The surface considered here, on a DUF1801 domain-containing protein from the Bacteroidota/Chlorobiota group, poses a mixed chemical problem. Most of it is helical, with small and greasy side chains that offer little to grip beyond shape and hydrophobic contact. Around them sit acidic residues, a histidine and some exposed backbone, all of which want polar or charged partners. A binder has to satisfy both at once. The one tested was a nanobody (VHH), which meets the target mainly through its three CDR loops. Structures and changes in binding alike were computed with a structure prediction model, and nothing was measured in the lab.

Target sequence: MTILDQYLKTIPASHHELVQFLDSVITGAAPMLTSSLKWSNLTYGASKNACAIVTHKNHVNLQFFQGAHLNDPQSLLMGTGKDMRHIKYASVDEIDAEYVAILLHQAISR

Starting nanobody: QVQLVESGGGLVQVGGSLRLSCVVSGSISKHYIMGWYRQAPGKRREMVADIFPRGYTNYAGSVKGRFTISRDNAKKTSYLQMNNVKPEDTGVYYCRLVDYRKYWGQGTQVTVSS

This is the structural model for those sequences.
């Protein structure tokens, strides 16, 4: 059983498609990252955490731990914290896989 | 029912070129990642290349600079151009498609002969 399979069991089935595709985008763009469950979130990192999938009742966030420091020309990153930012998704169709890959590549280069 | 059909495999001489194709049939999501994996005898299946919906690509280090992945979204097809092939490239090549589900082709044999 994969870490993704374990995470899916903890979230509503209505978000499984979205989370599964996000996982595929993250692992495809950054195969050096490993996943784990941290703070009940599906967290991806190497030497340090890069991003996490955070599931809420009505949406799914892709969280970037150093999001405030990423170049975000489409202004998709939301949040007011010191470093952490996220993109909010309500459906799988909202995921821009290419843009996620671009942001993630910046995150892992830091 | 989703099917991935690979073609273009066969025998190729060391240093030669070969082009693999993978055509997708059936109902899939609008956004999907396509890729190629390979498996040599006695080895694990390994990633060769991935291509994202708008053309972002990733390659295994062992094929970078020699292989090129491309896609034609209108035809739901991906291509793997294999140039300057080496004996180490011998194996079964599998097309992969990921939308929120993961699909594999049946595989096509590539044999590099000296």
């Amino acid at each position: 059983m994969t870490i993704l399979d374990q995470y899916l069991k903890t979230i509503p089935a209505s978000h499984h498609e979205l989370v599964q595709f996000l996982d595929s985008v993250i692992t495809g763009a950054a195969p050096m990252l490993t996943s784990s469950l941290k703070w009940s979130n599906l967290t991806y990192g190497a030497s340090k955490n890069a991003c996490a999938i955070v599931t809420h009742k009505n949406h799914v966030n892709l969280q970037f731990f150093q999001g405030a420091h990423l170049n975000d020309p489409q202004s998709l990153l939301m949040g007011t914290g010191k470093d952490m930012r996220h993109i909010k998704y309500a459906s799988v169709d909202e995921i821009d896989a290419e843009y996620v890959a671009i942001l993630l590549h910046q995150a892992i280069s830091r | 029912q989703v099917q991935l059909v690979e073609s273009g495999g066969g025998l190729v001489q060391v240093g030669g070129s070969l082009r693999l194709s993978c055509v997708v049939s059936g109902s899939i999501s609008k956004h999907y990642i396509m890729g190629w994996y390979r498996q040599a005898p006695g080895k694990r299946r390994e990633m060769v290349a991935d291509i994202f919906p708008r053309g972002y690509t990733n390659y295994a280090g062992s094929v970078k600079g020699r292989f090129t992945i491309s896609r034609d979204n209108a035809k739901k097809t991906s291509y793997l151009q294999m140039n300057n092939v080496k004996p180490e490239d011998t194996g079964v090549y599998y097309c992969r498609l990921v939308d929120y589900r993961k699909y594999w082709g049946q595989g096509t044999q590539v044999t590099v002969s000296s």

Numbering runs sequentially along each chain. In the starting model, CDR2 did most of the work. Binder F52 lay against target V25, G28, A29, A97, E98 and A101, while binder R54 formed a salt bridge with target D96 and a backbone hydrogen bond to E98. Binder Y56 covered E98 and A101, and N58 hydrogen-bonded to the backbone of G28. From CDR1, H31 and I33 reached target F21; from CDR3, Y100 rested on E17. Each step below was compared with the parent sequence, meaning the best design up to that point.

## Step 1: Y32S/F52L

Carrying Y32S/F52L, the binder was predicted to be severely impaired in binding relative to the parent sequence, which stayed as it was. Y32, in CDR1, had only grazed target F21. F52, in CDR2, had filled a broad patch from V25 to A101. The model found no reliable placement for the variant, so its new contacts are unknown. Leucine is greasy but lacks the flat aromatic ring, which may have mattered on this patch, though the pair was never separated.

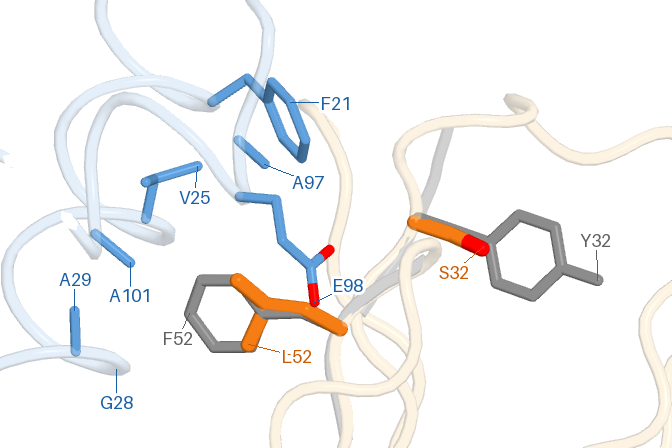
Y32S and F52L laid onto the earlier design's pose, with the old side chains in gray, the new ones in orange and target residues F21, V25, G28, A29, A97, E98 and A101 in blue. In every panel, a dashed line is a polar contact in that particular model; the discussion ignores those that don't recur across predictions.

## Step 2: D50L/Y100L

Affinity annotation (D50L/Y100L): a predicted decline from the parent sequence, which was kept. D50, in CDR2, had made only marginal contact with target G28, whereas Y100, in CDR3, had lain against E17. No dependable pose emerged for the variant. Leucine at 100 cannot offer a hydroxyl to acidic E17, a plausible part of the loss, but D50L changed at the same time and may have contributed.

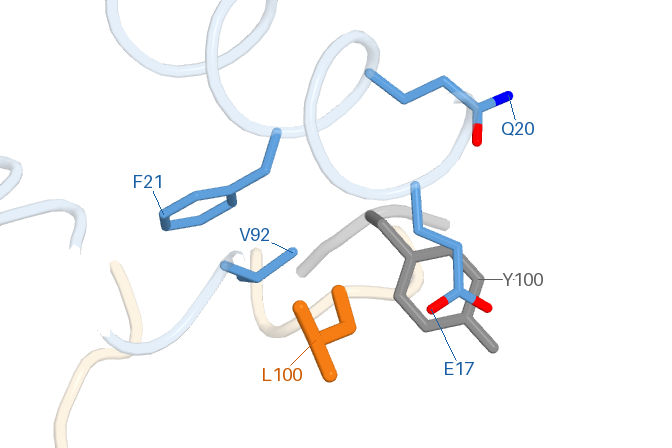
Y100L beside target residues E17, Q20, F21 and V92.

## Step 3: R101Y

For the R101Y variant, we'd expect binding to be stronger than the parent sequence's, and the edit was carried forward. R101, in CDR3, had made no steady contact with the target; Y101 came just within reach of Q20 and S24. Larger changes appeared elsewhere. Binder Y56 now also packed against I102, N58 against H105, and R96 hydrogen-bonded to the backbone of G28, while I33 lost V25 and F52 lost G28 and A97. The gain perhaps came from this resettling more than from Y101's own light touch.

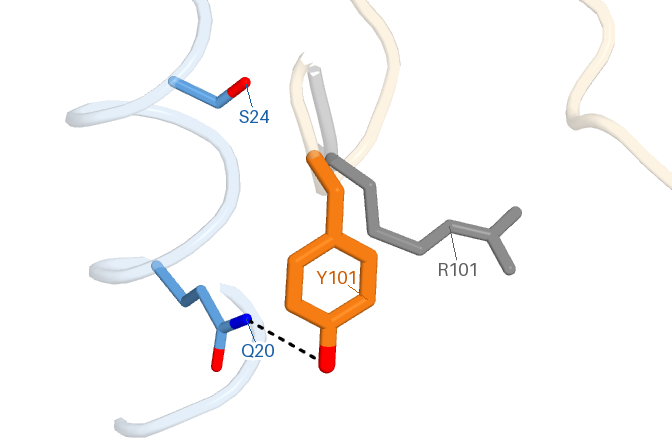
R101Y with the old binder laid onto the new pose, near target residues Q20 and S24.

## Step 4: H31F/R54G

If H31F/R54G was introduced into the binder, binding to the target was predicted to weaken greatly, and the parent sequence stood. H31, in CDR1, had only brushed target F21 and A97. R54, in CDR2, had held D96 through a salt bridge and had also lain against E98. The variant's pose could not be trusted. Glycine has no side chain with which to pair with an acid, so losing R54 is a likely contributor, although H31F was never tested alone.

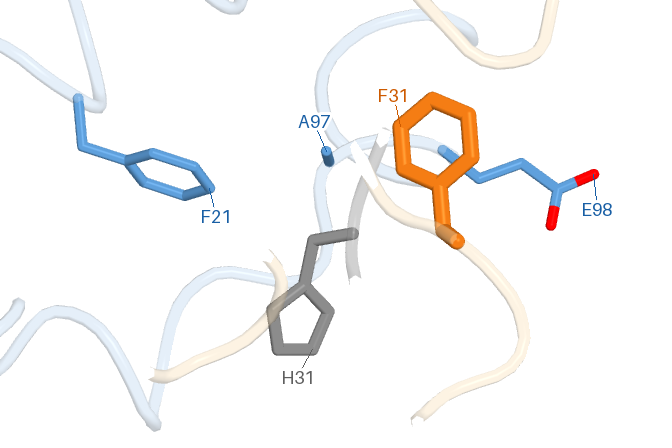
H31F beside target residues F21, A97 and E98.

## Step 5: F52P/Y100F

Record for F52P/Y100F. Predicted outcome: a large loss of affinity, with the parent sequence retained. F52, in CDR2, had packed against target A29, E98 and A101. Y100, in CDR3, had hydrogen-bonded to E17 and covered both E17 and F21. The model again gave no firm pose. Proline is smaller than phenylalanine and not aromatic, and phenylalanine at 100 lacks tyrosine's hydroxyl; this step alone cannot say which change did the harm.

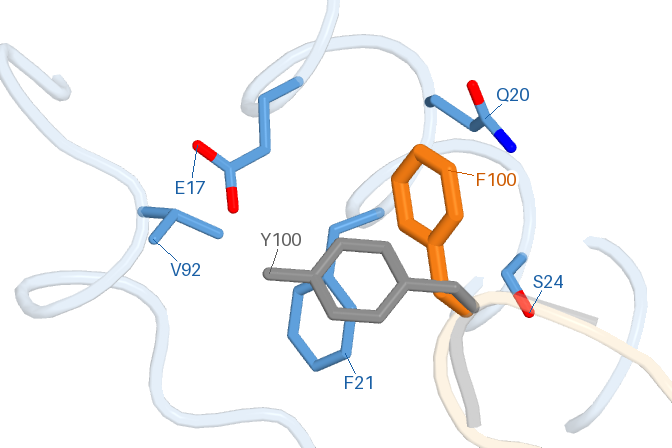
Y100F laid onto the earlier design's pose, with target residues E17, Q20, F21, S24 and V92.

## Step 6: Y56N

Carrying Y56N, the binder was predicted to be far weaker than the parent sequence, so the edit was dropped. Y56, in CDR2, had covered target E98, A101, I102 and H105, and had hydrogen-bonded to H105. Asparagine's contacts are unknown, because its pose was not reliable. Here one edit stood alone, so the loss belongs to it. Asparagine is polar but small, and probably could not replace the tyrosine ring across that helical face.

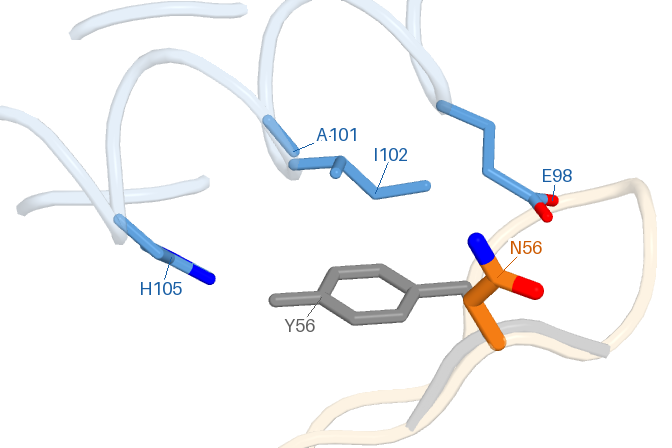
Y56N laid onto the earlier design's pose, with target residues E98, A101, I102 and H105.

## Step 7: K30R/K102H

Affinity annotation (K30R/K102H): a large predicted improvement over the parent sequence, and both edits were carried forward. K30, in CDR1, had made no steady contact, and R30 came only into slight contact with target D93. K102, in CDR3, had packed against T27 and hydrogen-bonded to it. H102 kept both interactions and added S24, through packing and a hydrogen bond to its backbone. The histidine's extra contacts make it the likelier source of the gain, but the two edits were not separated.

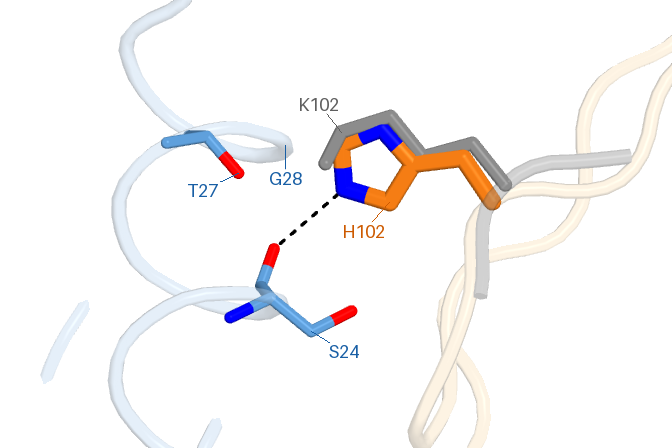
K102H beside target residues S24, T27 and G28.

## Step 8: Y32P/N58Y

For the Y32P/N58Y variant, we'd expect binding to be stronger than the parent sequence's, and both edits were kept. Position 32, in CDR1, made no steady contact before or after. Position 58, in CDR2, packed against target H105 both as asparagine and as tyrosine. Binder R30 also gained hydrogen bonds to the backbone of V92 and I95. Tyrosine offers H105 a larger, aromatic surface, which may have helped, but any share owed to Y32P remains open.

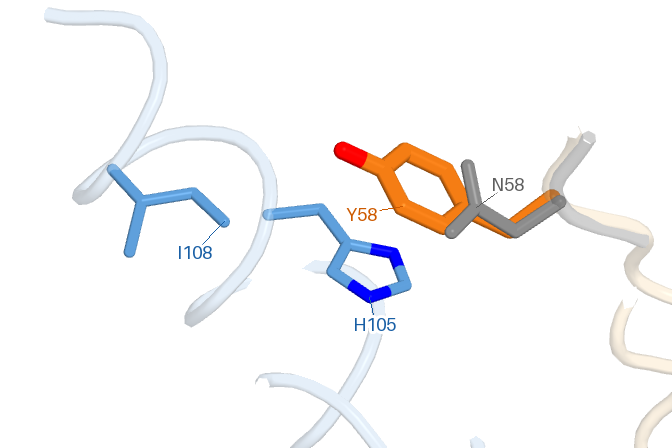
N58Y beside target residues H105 and I108.

## Step 9: F52Y/Y100F

If F52Y/Y100F was introduced into the binder, binding to the target was predicted to stay about the same, so the parent sequence was left in place. In CDR2, Y52 kept target E98, A101 and H105 but lost A29. In CDR3, F100 still covered E17, F21 and V92, without Y100's hydrogen bond to E17 or its backbone hydrogen bonds to Q20 and S24. Both replacements are aromatic, and the retained packing may have offset what was lost.

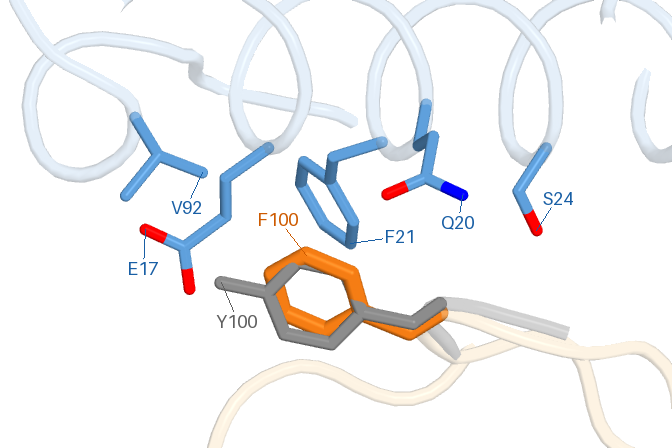
Y100F beside target residues E17, Q20, F21, S24 and V92.

## Step 10: Y56E/Y101M

Record for Y56E/Y101M. Predicted outcome: a large loss of affinity, and the parent sequence was kept. In CDR2, E56 held on to E98 alone, losing A101, I102 and H105. In CDR3, Y101 had packed against Q20, while M101 only skimmed S24. Binder R30 also lost its hydrogen bonds to the backbone of V92 and I95. Placing a glutamate near target E98 brings like charges together, a probable cost, though the methionine may share the blame.

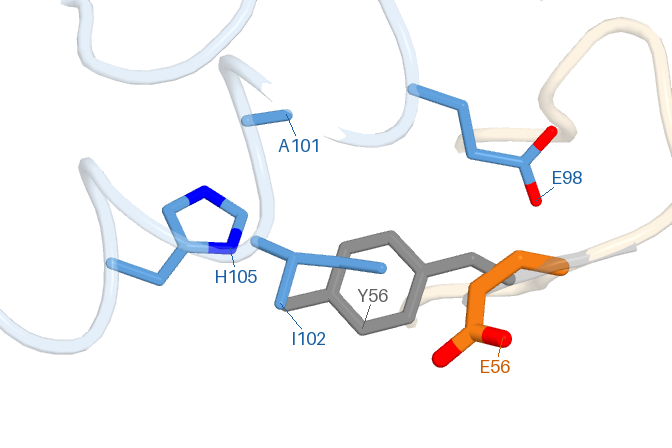
Y56E beside target residues E98, A101, I102 and H105.

## Step 11: Y101G

Carrying Y101G, the binder was predicted to be greatly impaired in binding relative to the parent sequence, which remained. Y101, in CDR3, had packed against target Q20; G101 hardly met S24. Neighboring D99 and Y100 lost backbone hydrogen bonds to S24 and Q20, and R30 lost its hydrogen bond to the backbone of V92. Glycine brings no side chain and makes a loop more flexible, which could explain why the damage spread beyond position 101.

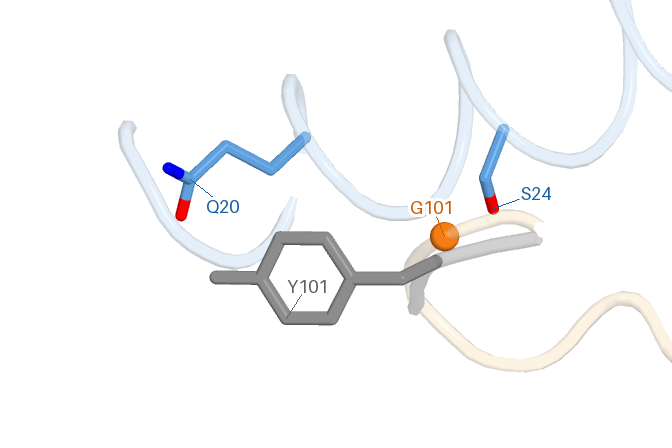
Y101G beside target residues Q20 and S24.

## Step 12: Y58G/R96F

Affinity annotation (Y58G/R96F): a predicted decline from the parent sequence, which was retained. In CDR2, Y58 had packed against target H105, and G58 made no steady contact at all. In CDR3, R96 had both packed against G28 and hydrogen-bonded to its backbone; F96 kept only the packing. Binder F52 also lost H105. Each edit removed something useful, one a side chain and the other a polar group, so the loss cannot be divided between them.

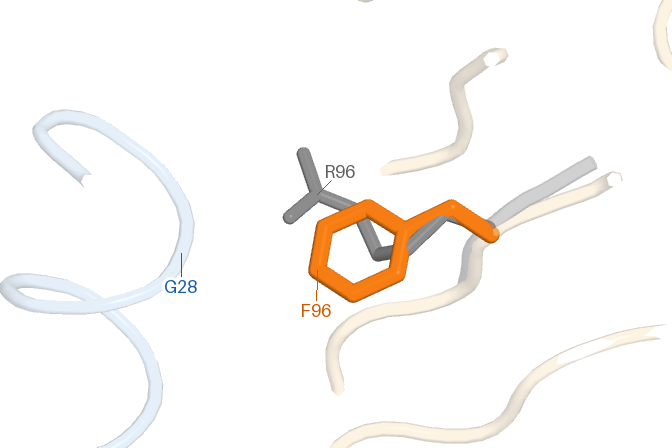
R96F beside target residue G28.

## Step 13: Y101S

For the Y101S variant, we'd expect binding to be weaker than the parent sequence's, so the edit was not kept. S101, in CDR3, gave up target Q20 for a faint contact with S24, and neighboring Y100 lost its backbone hydrogen bond to Q20. Binder Y37 picked up packing against P31, evidently without making up the difference. Serine keeps a hydroxyl but has no ring, which suggests that tyrosine's bulk was the useful part here.

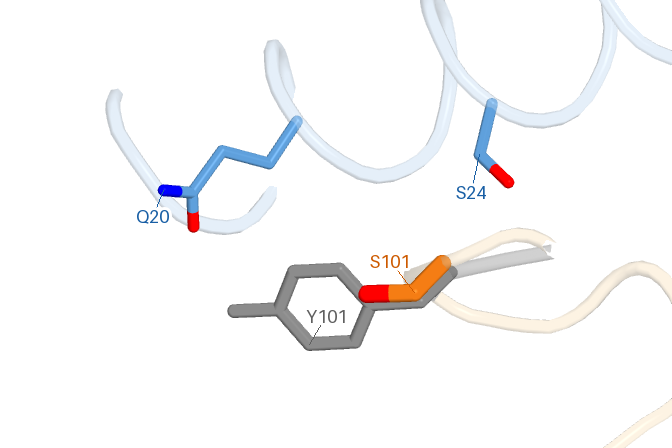
Y101S beside target residues Q20 and S24.

## Step 14: F52V/R54K

If F52V/R54K was introduced into the binder, binding to the target was predicted to weaken greatly, and the parent sequence stood. Both positions are in CDR2. F52 had covered target A29, E98, A101 and H105, while R54 had paired with D96 and lain against E98. No trustworthy pose was available for the variant. Lysine preserves the positive charge, so charge alone was evidently not enough to rescue the pair; valine's smaller, non-aromatic side chain may be the greater fault.

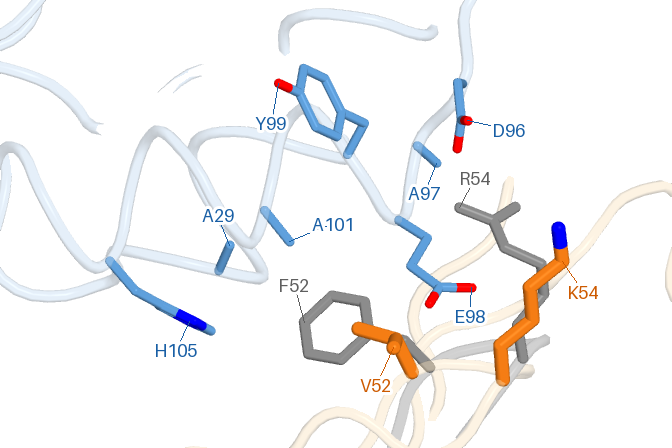
F52V and R54K beside target residues A29, D96, A97, E98, Y99, A101 and H105.

## Step 15: R30K/F52H

Record for R30K/F52H. Predicted outcome: a large loss of affinity, with the parent sequence unchanged. R30, in CDR1, had packed against target F21 and hydrogen-bonded to the backbone of V92 and I95. F52, in CDR2, had covered A29, E98, A101 and H105. The variant's placement was too uncertain to read. Histidine is aromatic but smaller and more polar than phenylalanine, a poor match for the alanines, yet the part played by R30K cannot be excluded.

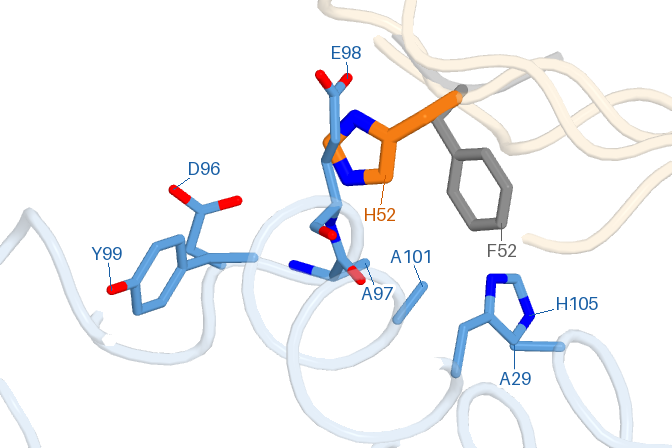
F52H laid onto the earlier design's pose, with target residues A29, D96, A97, E98, Y99, A101 and H105.

## Step 16: R54S/Y58N

Carrying R54S/Y58N, the binder was predicted to bind far less well than the parent sequence, so neither edit was kept. Both lie in CDR2. S54 hydrogen-bonded to target E98 but lost the salt bridge with D96, and N58 scarcely reached H105. Binder R30 lost its hydrogen bonds to the backbone of V92 and I95, and F52 lost A29. Serine is uncharged and cannot replace arginine opposite an acid, a likely cause, with Y58N possibly adding to it.

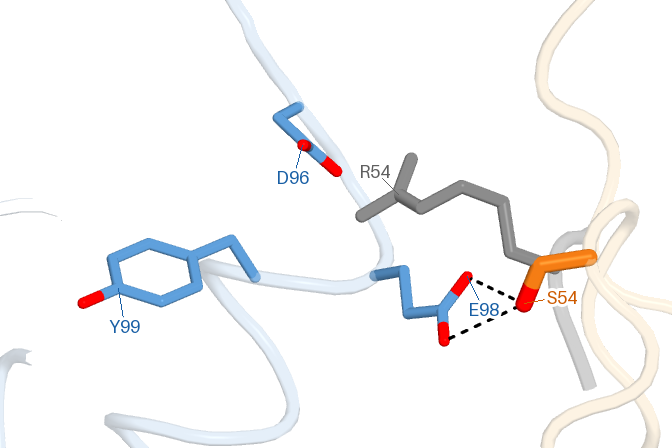
R54S beside target residues D96, E98 and Y99.

## Step 17: Y58L

Affinity annotation (Y58L): a predicted decline from the parent sequence, which was kept. In CDR2, L58 still packed against target H105, just as Y58 had. The losses were elsewhere: R30 gave up its hydrogen bonds to the backbone of V92 and I95, and F52 its contact with H105, while V98 gained G28. This edit was tested alone, so the drop is its own. Leucine is greasy but neither aromatic nor polar, and seems a poorer partner for histidine.

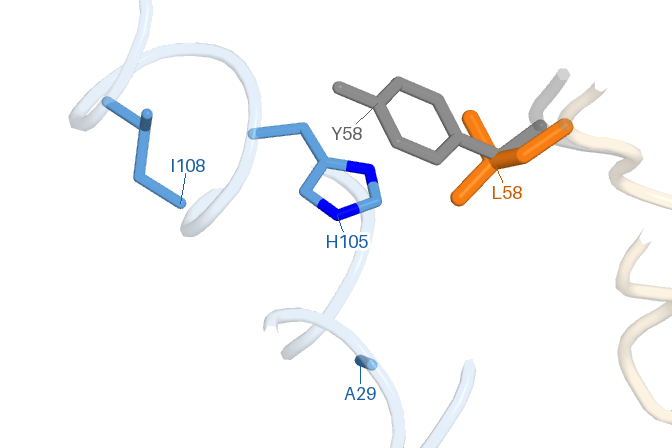
Y58L beside target residues A29, H105 and I108.

## Step 18: G55A

For the G55A variant, we'd expect binding to be on par with the parent sequence's, so the parent sequence was not replaced. G55, in CDR2, had only slight contact with target E98, and A55 had the same. Binder R30 lost its hydrogen bond to the backbone of V92 without a predicted penalty. Adding one methyl group at the edge of the contact probably changed too little to matter.

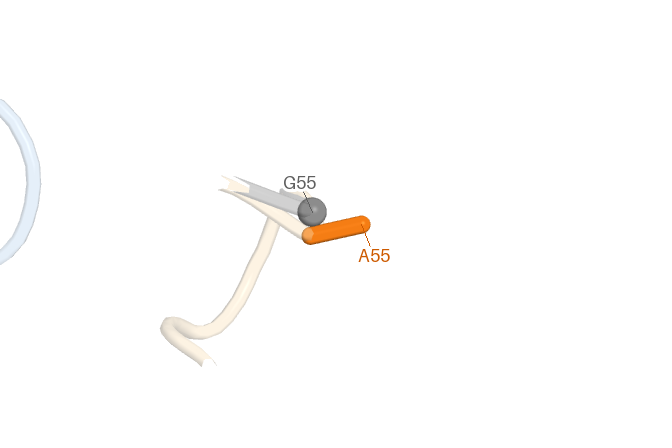
G55A, with no target residue close enough to be drawn.

The best design overall was therefore the parent sequence established in step 8, carrying K30R, Y32P, N58Y, R101Y and K102H. It was predicted to bind far better than the starting nanobody, with a confidently modelled interface.

Final nanobody: QVQLVESGGGLVQVGGSLRLSCVVSGSISRHPIMGWYRQAPGKRREMVADIFPRGYTYYAGSVKGRFTISRDNAKKTSYLQMNNVKPEDTGVYYCRLVDYYHYWGQGTQVTVSS

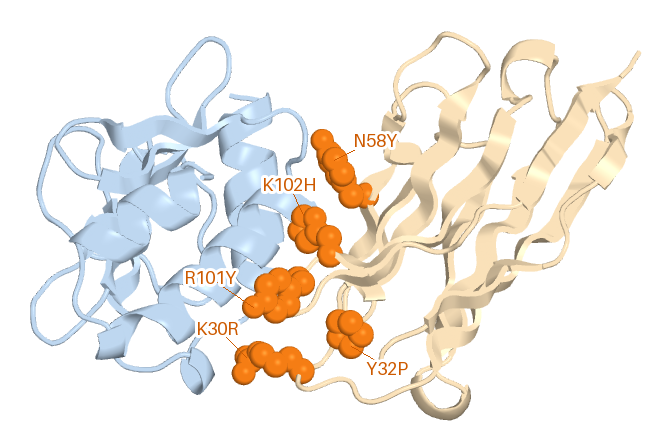
The whole final complex, with the target in pale blue, the binder in pale orange and the side chains that differ from the start shown as orange spheres.

## What this target wants from a binder

The predictions favor a CDR2 rich in aromatic side chains, with one arginine among them. Position 56 wants tyrosine to span target E98, A101, I102 and H105: asparagine alone was very costly, and glutamate failed in a pair. Position 58 also favors tyrosine against H105, since leucine alone was worse. Position 52 appears to need a large aromatic ring. Tyrosine was tolerated there alongside Y100F, whereas leucine, proline, valine and histidine all appeared in pairs that lost heavily. Arginine at 54 suits acidic D96 and E98; glycine, lysine and serine each failed there, but always with a second edit.

In CDR3, position 101 favors tyrosine over arginine, glycine or serine, each compared singly. Position 100 seems to want an aromatic residue near E17 and F21, with the hydroxyl perhaps dispensable. Histidine at 102 looks favorable near S24 and T27, and arginine at 96 near the backbone of G28, though both were judged only in pairs. The benefits of R30 and P32 are likewise unproven, and position 55 accepts glycine or alanine.

What the predictions advise against is shrinking the aromatic residues that cover the helices, giving up the positive charge opposite D96, and placing an acid beside E98.